# Design review of a minibinder against a CENP-V/GFA domain-containing protein

The starting design is a helical minibinder of 64 residues: MDKETRKAFFYAIRDHIDPRVKAAFKPESKFSGEELRKELKEANLKDEVIDLMVEYYKEEILGQ

Its target is a CENP-V/GFA domain-containing protein from the unclassified SAR116 cluster: MKHYTGGCHCGQVRYQTSAELRPIIICHCRDCMKIIGNSIAATSAPEAEVEITETSLKWYRSSEIAERGFCSHCGASLFYRPTGTGRLAITAGTLDDASGLSCVGQIYAVSHPGFSPLPEGLQHVDDLYHQNKQTSDDDSSRW

Modelled complex:
Amino acid sequence: MKHYTGGCHCGQVRYQTSAELRPIIICHCRDCMKIIGNSIAATSAPEAEVEITETSLKWYRSSEIAERGFCSHCGASLFYRPTGTGRLAITAGTLDDASGLSCVGQIYAVSHPGFSPLPEGLQHVDDLYHQNKQTSDDDSSRW
Amino acid sequence: MDKETRKAFFYAIRDHIDPRVKAAFKPESKFSGEELRKELKEANLKDEVIDLMVEYYKEEILGQ
Repeated sequence: MKHYTGGCHCGQVRYQTSAELRPIIICHCRDCMKIIGNSIAATSAPEAEVEITETSLKWYRSSEIAERGFCSHCGASLFYRPTGTGRLAITAGTLDDASGLSCVGQIYAVSHPGFSPLPEGLQHVDDLYHQNKQTSDDDSSRW
Repeated sequence: MDKETRKAFFYAIRDHIDPRVKAAFKPESKFSGEELRKELKEANLKDEVIDLMVEYYKEEILGQ
């Protein structure tokens, strides 16, 4: 059984879990682009199984569907907490050792702004919704 | 699409859908696969996404 640890760049936000982390999915949605400055590769686990020790963790409600957890000291984006699911998504690059995880897919590929090529060889699910969206922002409120 | 990839997509997609639809995914929910399909259609998801979500739900959550 694998145990995972990780944290932000400055060390003020740390986490650990023995939960199974799902394979990594890359999200290219506009919300990710605006929060991170790039696509985000993420895994997830039940939030109750993730132990967080921190002095600088803050949460930004980026949409009606989720909050984003970041370190207010160094700026690292660590978490995505979708409302009502009981799960916590974890930015894969903040794991100390992600060698046991595989990236297996990508979502919102059509939202990628085109400054870099999409990852090759990954299955993708482009948009989740029909083009007639309910919000004024493109995909941000749904990611 | 193999089982682990379907699992990854299922959870990643669930995390991105409208929380008002997410009630169907709670453990105490008694949604059938067809009831879930109806909710996802009403939430305006694309058919290919709905198929992926419902097929995984039936097989791995409901055990069908």

Every structure here is computed, and every verdict on binding is a prediction from the modeled interface rather than a measurement.

The binder lays its first helix across the target's strands. Binder Ala8 and Ala12 rest on target Ile25, and binder Phe9 sits among target residues including Ile25, Ile107 and Val125. Further along, binder Asp15 meets target Tyr80 and Pro82, while binder Arg14 lies near the similarly charged target Arg87. At a second patch, the binder loop from Asn44 to Lys46 forms backbone hydrogen bonds with target Leu128 and His130. All replacements below are in the binder.

1. Tyr11 to Glu leaves predicted binding about the same. In the first helix, the tyrosine lies against target Arg87; glutamate forms a salt bridge with it and also touches target Arg22. The charge pairing may only repay the loss of the ring. The starting design remains the parent sequence, on which the next mutant is built.

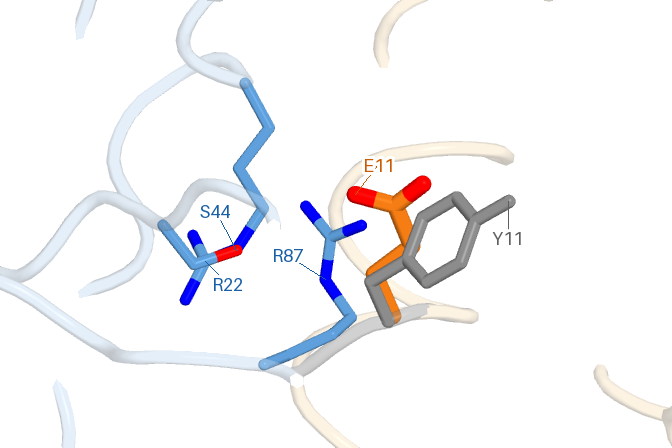
Tyr11 to Glu, with the old side chain gray, the new one orange, and target Arg22, Ser44 and Arg87 blue. Here and below, any dashes link polar atoms that lie close in one sampled model; only those that persist from model to model count as bonds in the text.

2. With Pro19 to Leu, the mutant is predicted to bind about as well as the parent sequence. Both side chains reach target Ile65 and Thr83 from the second helix, so the larger leucine finds no new partner. Proline stays.

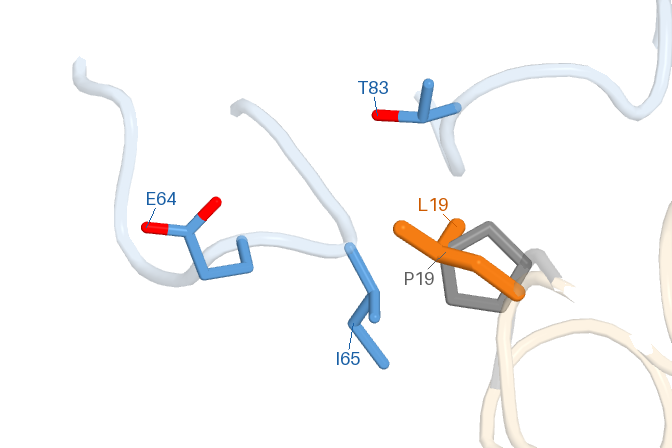
Pro19 to Leu beside target Glu64, Ile65 and Thr83.

3. Glu4 to Leu makes no appreciable difference to predicted binding. It removes a negative charge near target Glu20, but leucine only grazes target Pro23. This early position in the first helix seems peripheral, and the replacement is dropped.

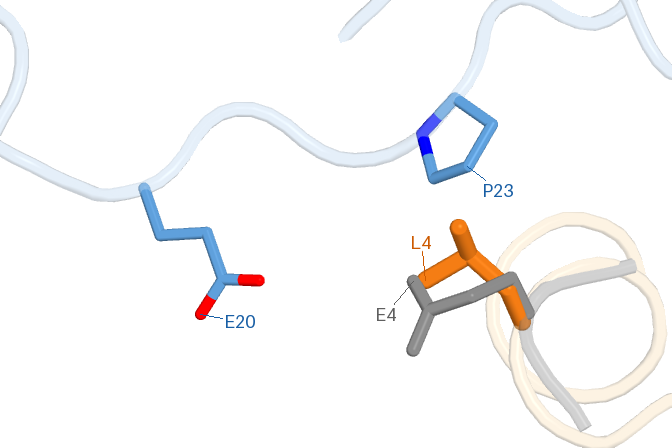
Glu4 to Leu with target Glu20 and Pro23.

4. Ile17 to Leu is predicted to bind better. In the loop after the first helix, isoleucine scarcely reaches target Ile65 and Tyr129, whereas leucine settles against Tyr129. Branching farther from the backbone probably helps it meet the ring. Nearby, binder His16 gains contact with target Cys27. This mutant becomes the parent sequence.

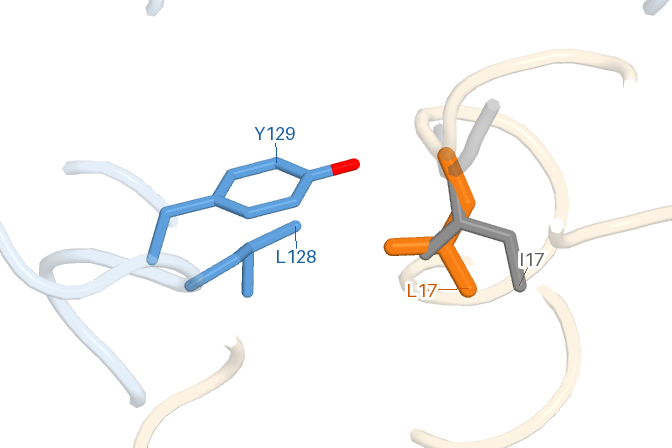
Ile17 to Leu near target Leu128 and Tyr129.

5. Combining Thr5 to Tyr with Asp15 to Asn gives far worse predicted binding. In the parent sequence, Thr5 touches target Val104, and Asp15 has a backbone hydrogen bond to target Tyr80 and rests on Pro82. The mutant cannot be placed reliably, so contacts cannot show whether added bulk or lost charge is responsible. Neither replacement is kept.

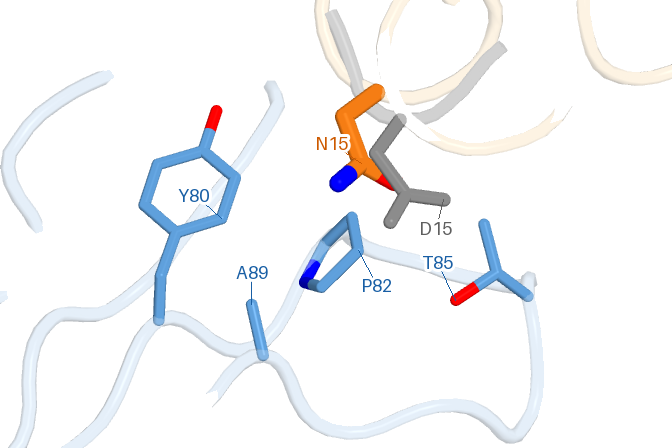
Asp15 to Asn among target Tyr80, Pro82, Thr85 and Ala89.

6. A mutant carrying Arg14 to Glu, His16 to Arg, Lys26 to His and Lys46 to Gln is predicted to bind better. Glu14 still touches target Thr85 but removes the positive charge beside target Arg87. Arg16 retains histidine's contacts with target Cys27 and Tyr80 and adds a salt bridge to Asp137, although it approaches target Arg68. His26 gives up a glancing contact with target Gly84. Gln46 preserves the backbone pairing with target Leu128 and adds a hydrogen bond to the Tyr129 backbone. Charge relief and new polar bonds may both contribute, but their effects cannot be separated. All four replacements carry forward.

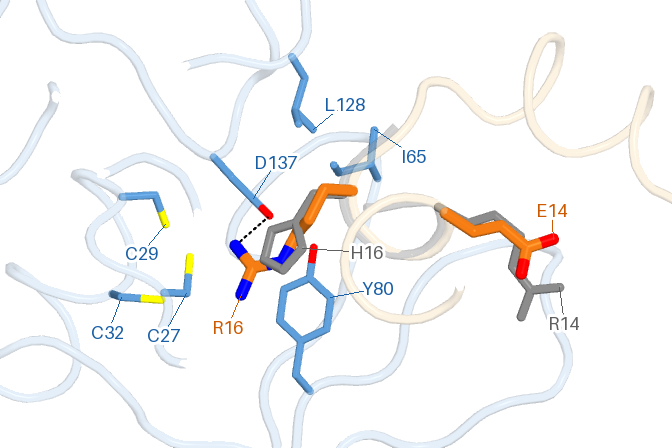
His16 to Arg and Arg14 to Glu, with target residues including Cys27, Tyr80 and Asp137.

7. Tyr11 to Glu together with Lys22 to Val improves predicted binding. Position 11 stays against target Arg87. In the second helix, Val22 keeps contact with target Thr85 but loses lysine's hydrogen bond to the Thr83 backbone. Binder Glu14 and Asp15 now both form salt bridges with target Arg87, and Asp15 bonds to Thr85, which may outweigh losses such as the bridge from binder Arg16 to target Asp137. Glu11 alone was neutral in an earlier background, so its share here is uncertain. Both enter the parent sequence.

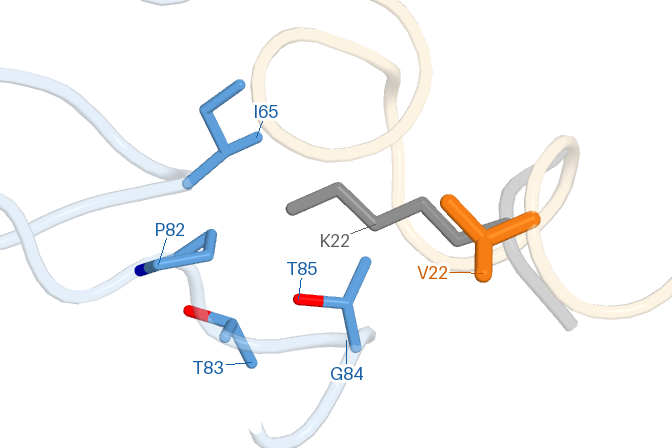
Lys22 to Val with target Ile65 and Pro82 through Thr85.

8. Arg16 to Met is predicted to bind far worse. At the end of the first helix, arginine lies against target Cys27 and Tyr80; methionine leaves both for Tyr108. Neighboring binder Asp15 loses its hydrogen bonds to target Tyr80 and Thr85, and Glu14 loses its salt bridge. Arginine apparently helps seat this whole turn of helix, and it is retained.

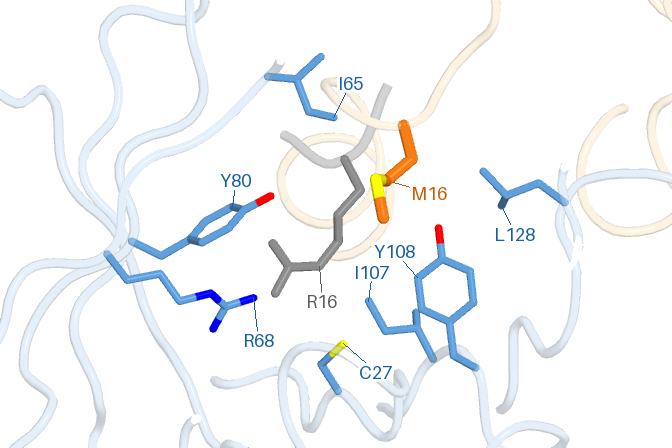
Arg16 to Met amid target residues including Cys27, Arg68, Tyr80 and Tyr108.

9. Predicted binding is much worse with Arg16 to Trp and Val49 to Leu. The parent sequence has Arg16 on target Cys27 and Tyr80, and Val49, in the fourth helix, on target Leu128. Either larger side chain might disturb the fit, but the mutant has no dependable bound arrangement to inspect. It is discarded.

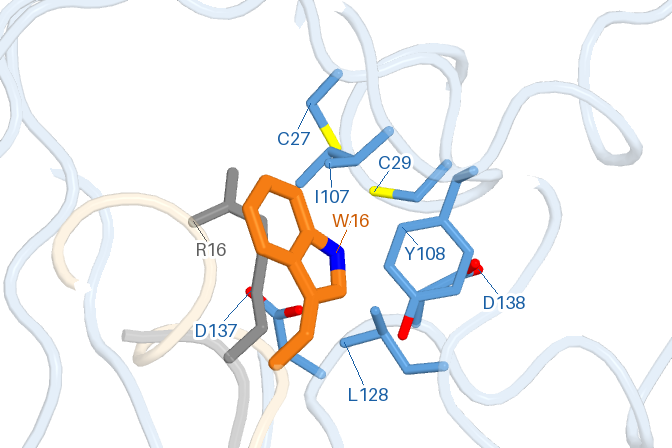
Arg16 to Trp overlaid on the parent sequence's pose, with target residues including Cys27, Tyr108 and Asp137.

10. The mutant pairing Thr5 to Asp with Gln46 to Asp is predicted to bind far worse. Beforehand, Thr5 touches target Val104 and Gln46 runs along target Asp127 through His130. Negative charge could be unwelcome beside either the nonpolar valine or the acidic Asp127, though the mutant's placement is too uncertain to tell. The parent sequence stands.

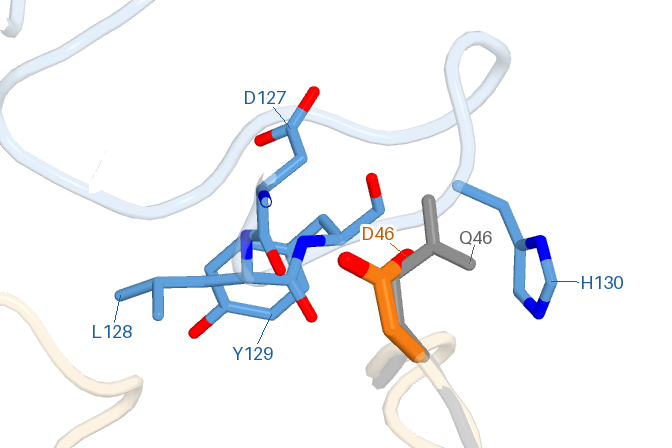
Gln46 to Asp overlaid on the parent sequence's pose, beside target Asp127 through His130.

11. Ile13 to Phe with Arg16 to His is predicted to bind worse. From the first helix, phenylalanine extends isoleucine's contact with target Leu128 to Ile107 and Val125. Histidine, which reached target Cys27 and Tyr80 in an earlier background, here lies on Tyr108 and Trp143, and binder Asp15 loses its bond to target Thr85. The shift resembles that of Met16, but either replacement could be costly. Neither is adopted.

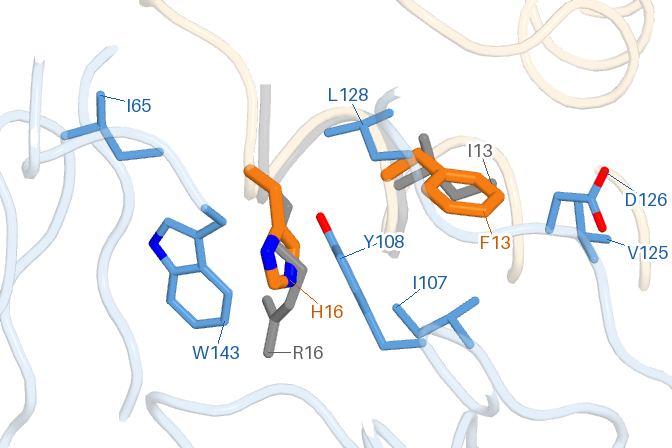
Arg16 to His and Ile13 to Phe, with target residues including Ile107, Tyr108, Leu128 and Trp143.

12. Pro19 to Leu plus His26 to Lys yields better predicted binding. Leucine touches target Thr83, as proline did. The restored loop lysine donates a hydrogen bond to the backbone of target Gly84, where histidine had no lasting contact, and binder Asp18 gains a hydrogen bond to target Tyr129. Lysine's reach is a plausible explanation, given that Leu19 was neutral earlier, but neither is tested alone in this background. Both join the parent sequence.

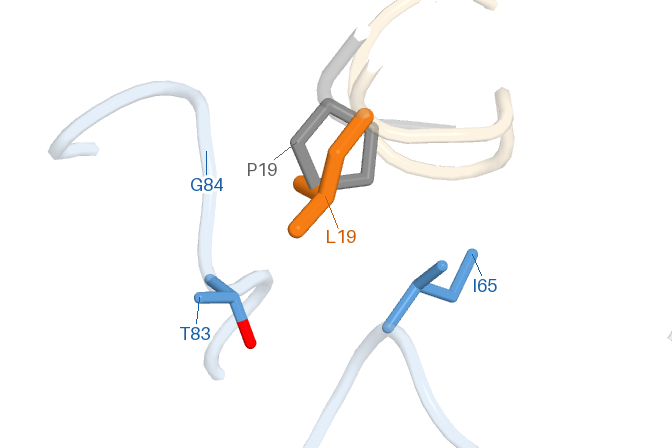
Pro19 to Leu next to target Ile65, Thr83 and Gly84.

13. Asp15 to Ser is predicted to bind much worse. Serine keeps the backbone hydrogen bond to target Tyr80 and the contact with Pro82, but forfeits the bond to Thr85 and the salt bridge with Arg87. Binder Glu14 loses its bridge too. A short, neutral side chain seems unable to sustain this polar network, so aspartate stays.

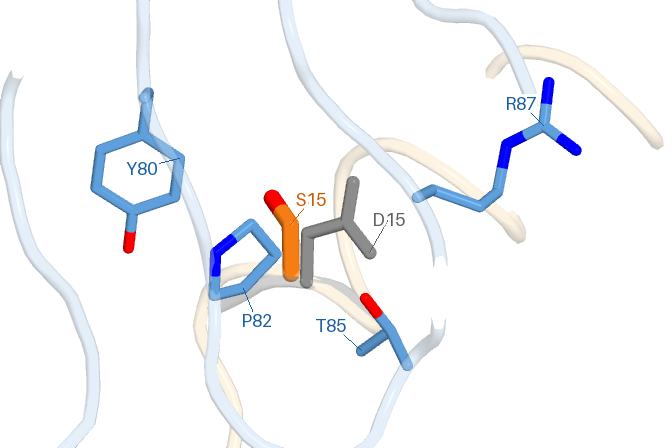
Asp15 to Ser with target Tyr80, Pro82, Thr85 and Arg87.

14. With Glu14 to Gly, predicted binding falls steeply. Glutamate rests on target Thr85 and pairs with Arg87, while the mutant finds no well-defined position on the target. Glycine removes those side-chain interactions and may also loosen the first helix. The replacement is set aside.

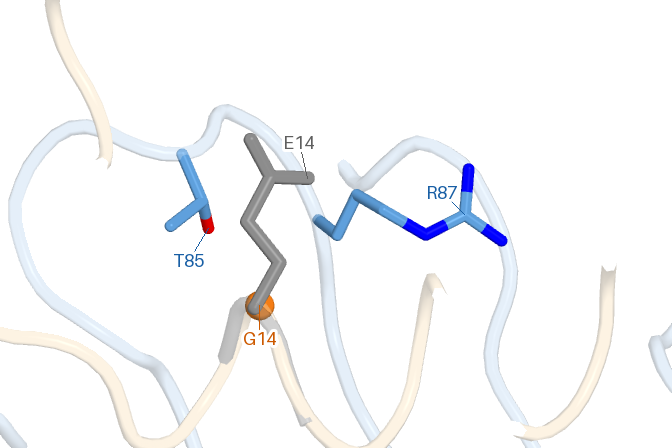
Glu14 to Gly near target Thr85 and Arg87.

15. The Ile13 to Leu mutant is predicted to bind far worse. Leucine keeps contact with target Leu128 and adds Val125, while binder Glu48 loses a hydrogen bond to the backbone of target Asp126 and binder Arg16 picks up target Tyr108. These modest changes do not explain so large a loss. Isoleucine remains.

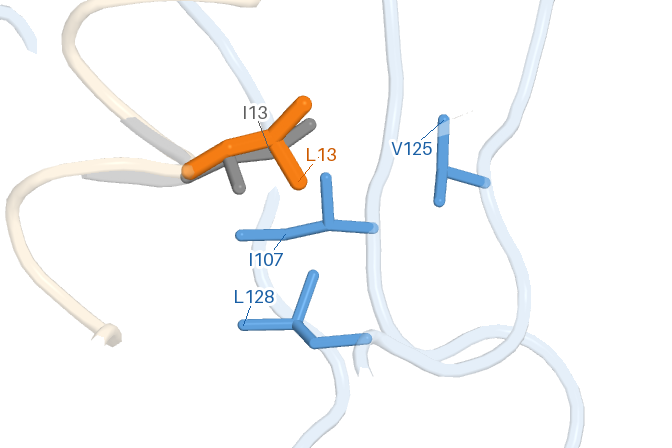
Ile13 to Leu beside target Ile107, Val125 and Leu128.

16. Phe9 to Gln combined with Glu14 to Asp makes predicted binding much worse. In the parent sequence, Phe9 nestles among target Ile25, Gly105, Ile107, Gln123 and Val125, and Glu14 pairs with target Arg87. Glutamine may suit that largely nonpolar patch poorly, and aspartate may fall short of the arginine, but no trustworthy pose distinguishes these ideas. Both are dropped.

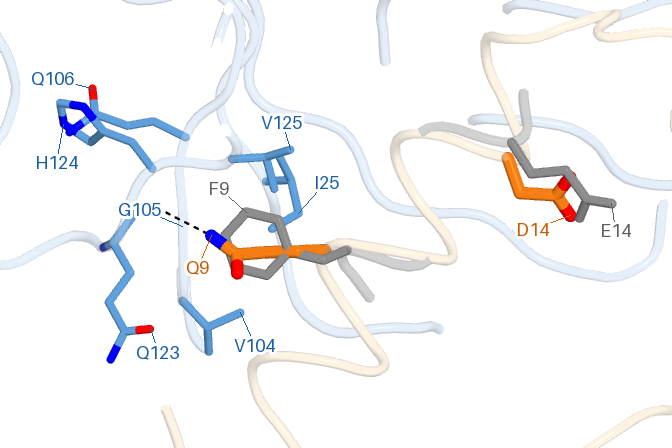
Phe9 to Gln and Glu14 to Asp, with target residues including Ile25, Gly105, Gln123 and Val125.

The best design overall is mutant 12, which has a confidently modeled interface and is predicted to bind far better than the starting design. It carries Tyr11 to Glu, Arg14 to Glu, His16 to Arg, Ile17 to Leu, Pro19 to Leu, Lys22 to Val and Lys46 to Gln.

Its sequence is: MDKETRKAFFEAIEDRLDLRVVAAFKPESKFSGEELRKELKEANLQDEVIDLMVEYYKEEILGQ

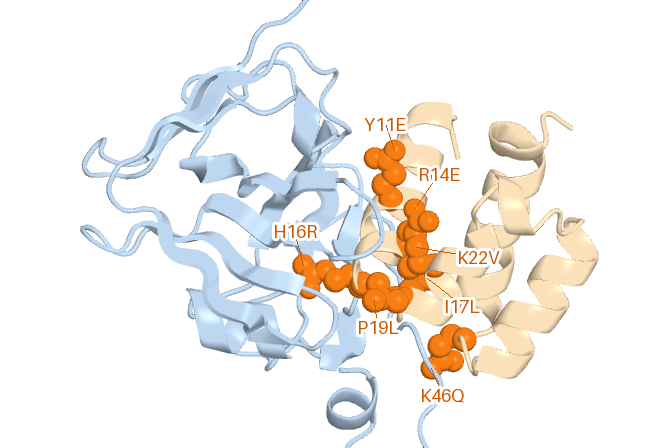
The final complex, with the target pale blue, the binder pale orange and side chains that differ from the start as orange spheres.

The predictions favor a first helix that offers this target both a nonpolar face and an acidic patch. On the nonpolar face, binder Ala8, Phe9, Ala12 and Ile13 cover the surface around target Ile25, Ile107 and Leu128, with isoleucine specifically preferred at 13. In the acidic patch, binder Glu14 and Asp15 pair with target Arg87. Next to them, the favored residues are arginine at 16, against target Cys27 and Tyr80, and leucine at 17, against target Tyr129. The best design also keeps the backbone pairing of binder Asn44 and Gln46 with target His130 and Leu128, and lets binder Lys26 reach target Gly84.

The predictions argue against serine at 15, glycine at 14, methionine at 16 and leucine at 13. Tyrosine or aspartate at 5, glutamine at 9 and aspartate at 46 also deserve caution, although each appears only alongside another replacement. Added nonpolar contact does not by itself assure better predicted binding, particularly when the polar network around target Thr85 and Arg87 is disturbed.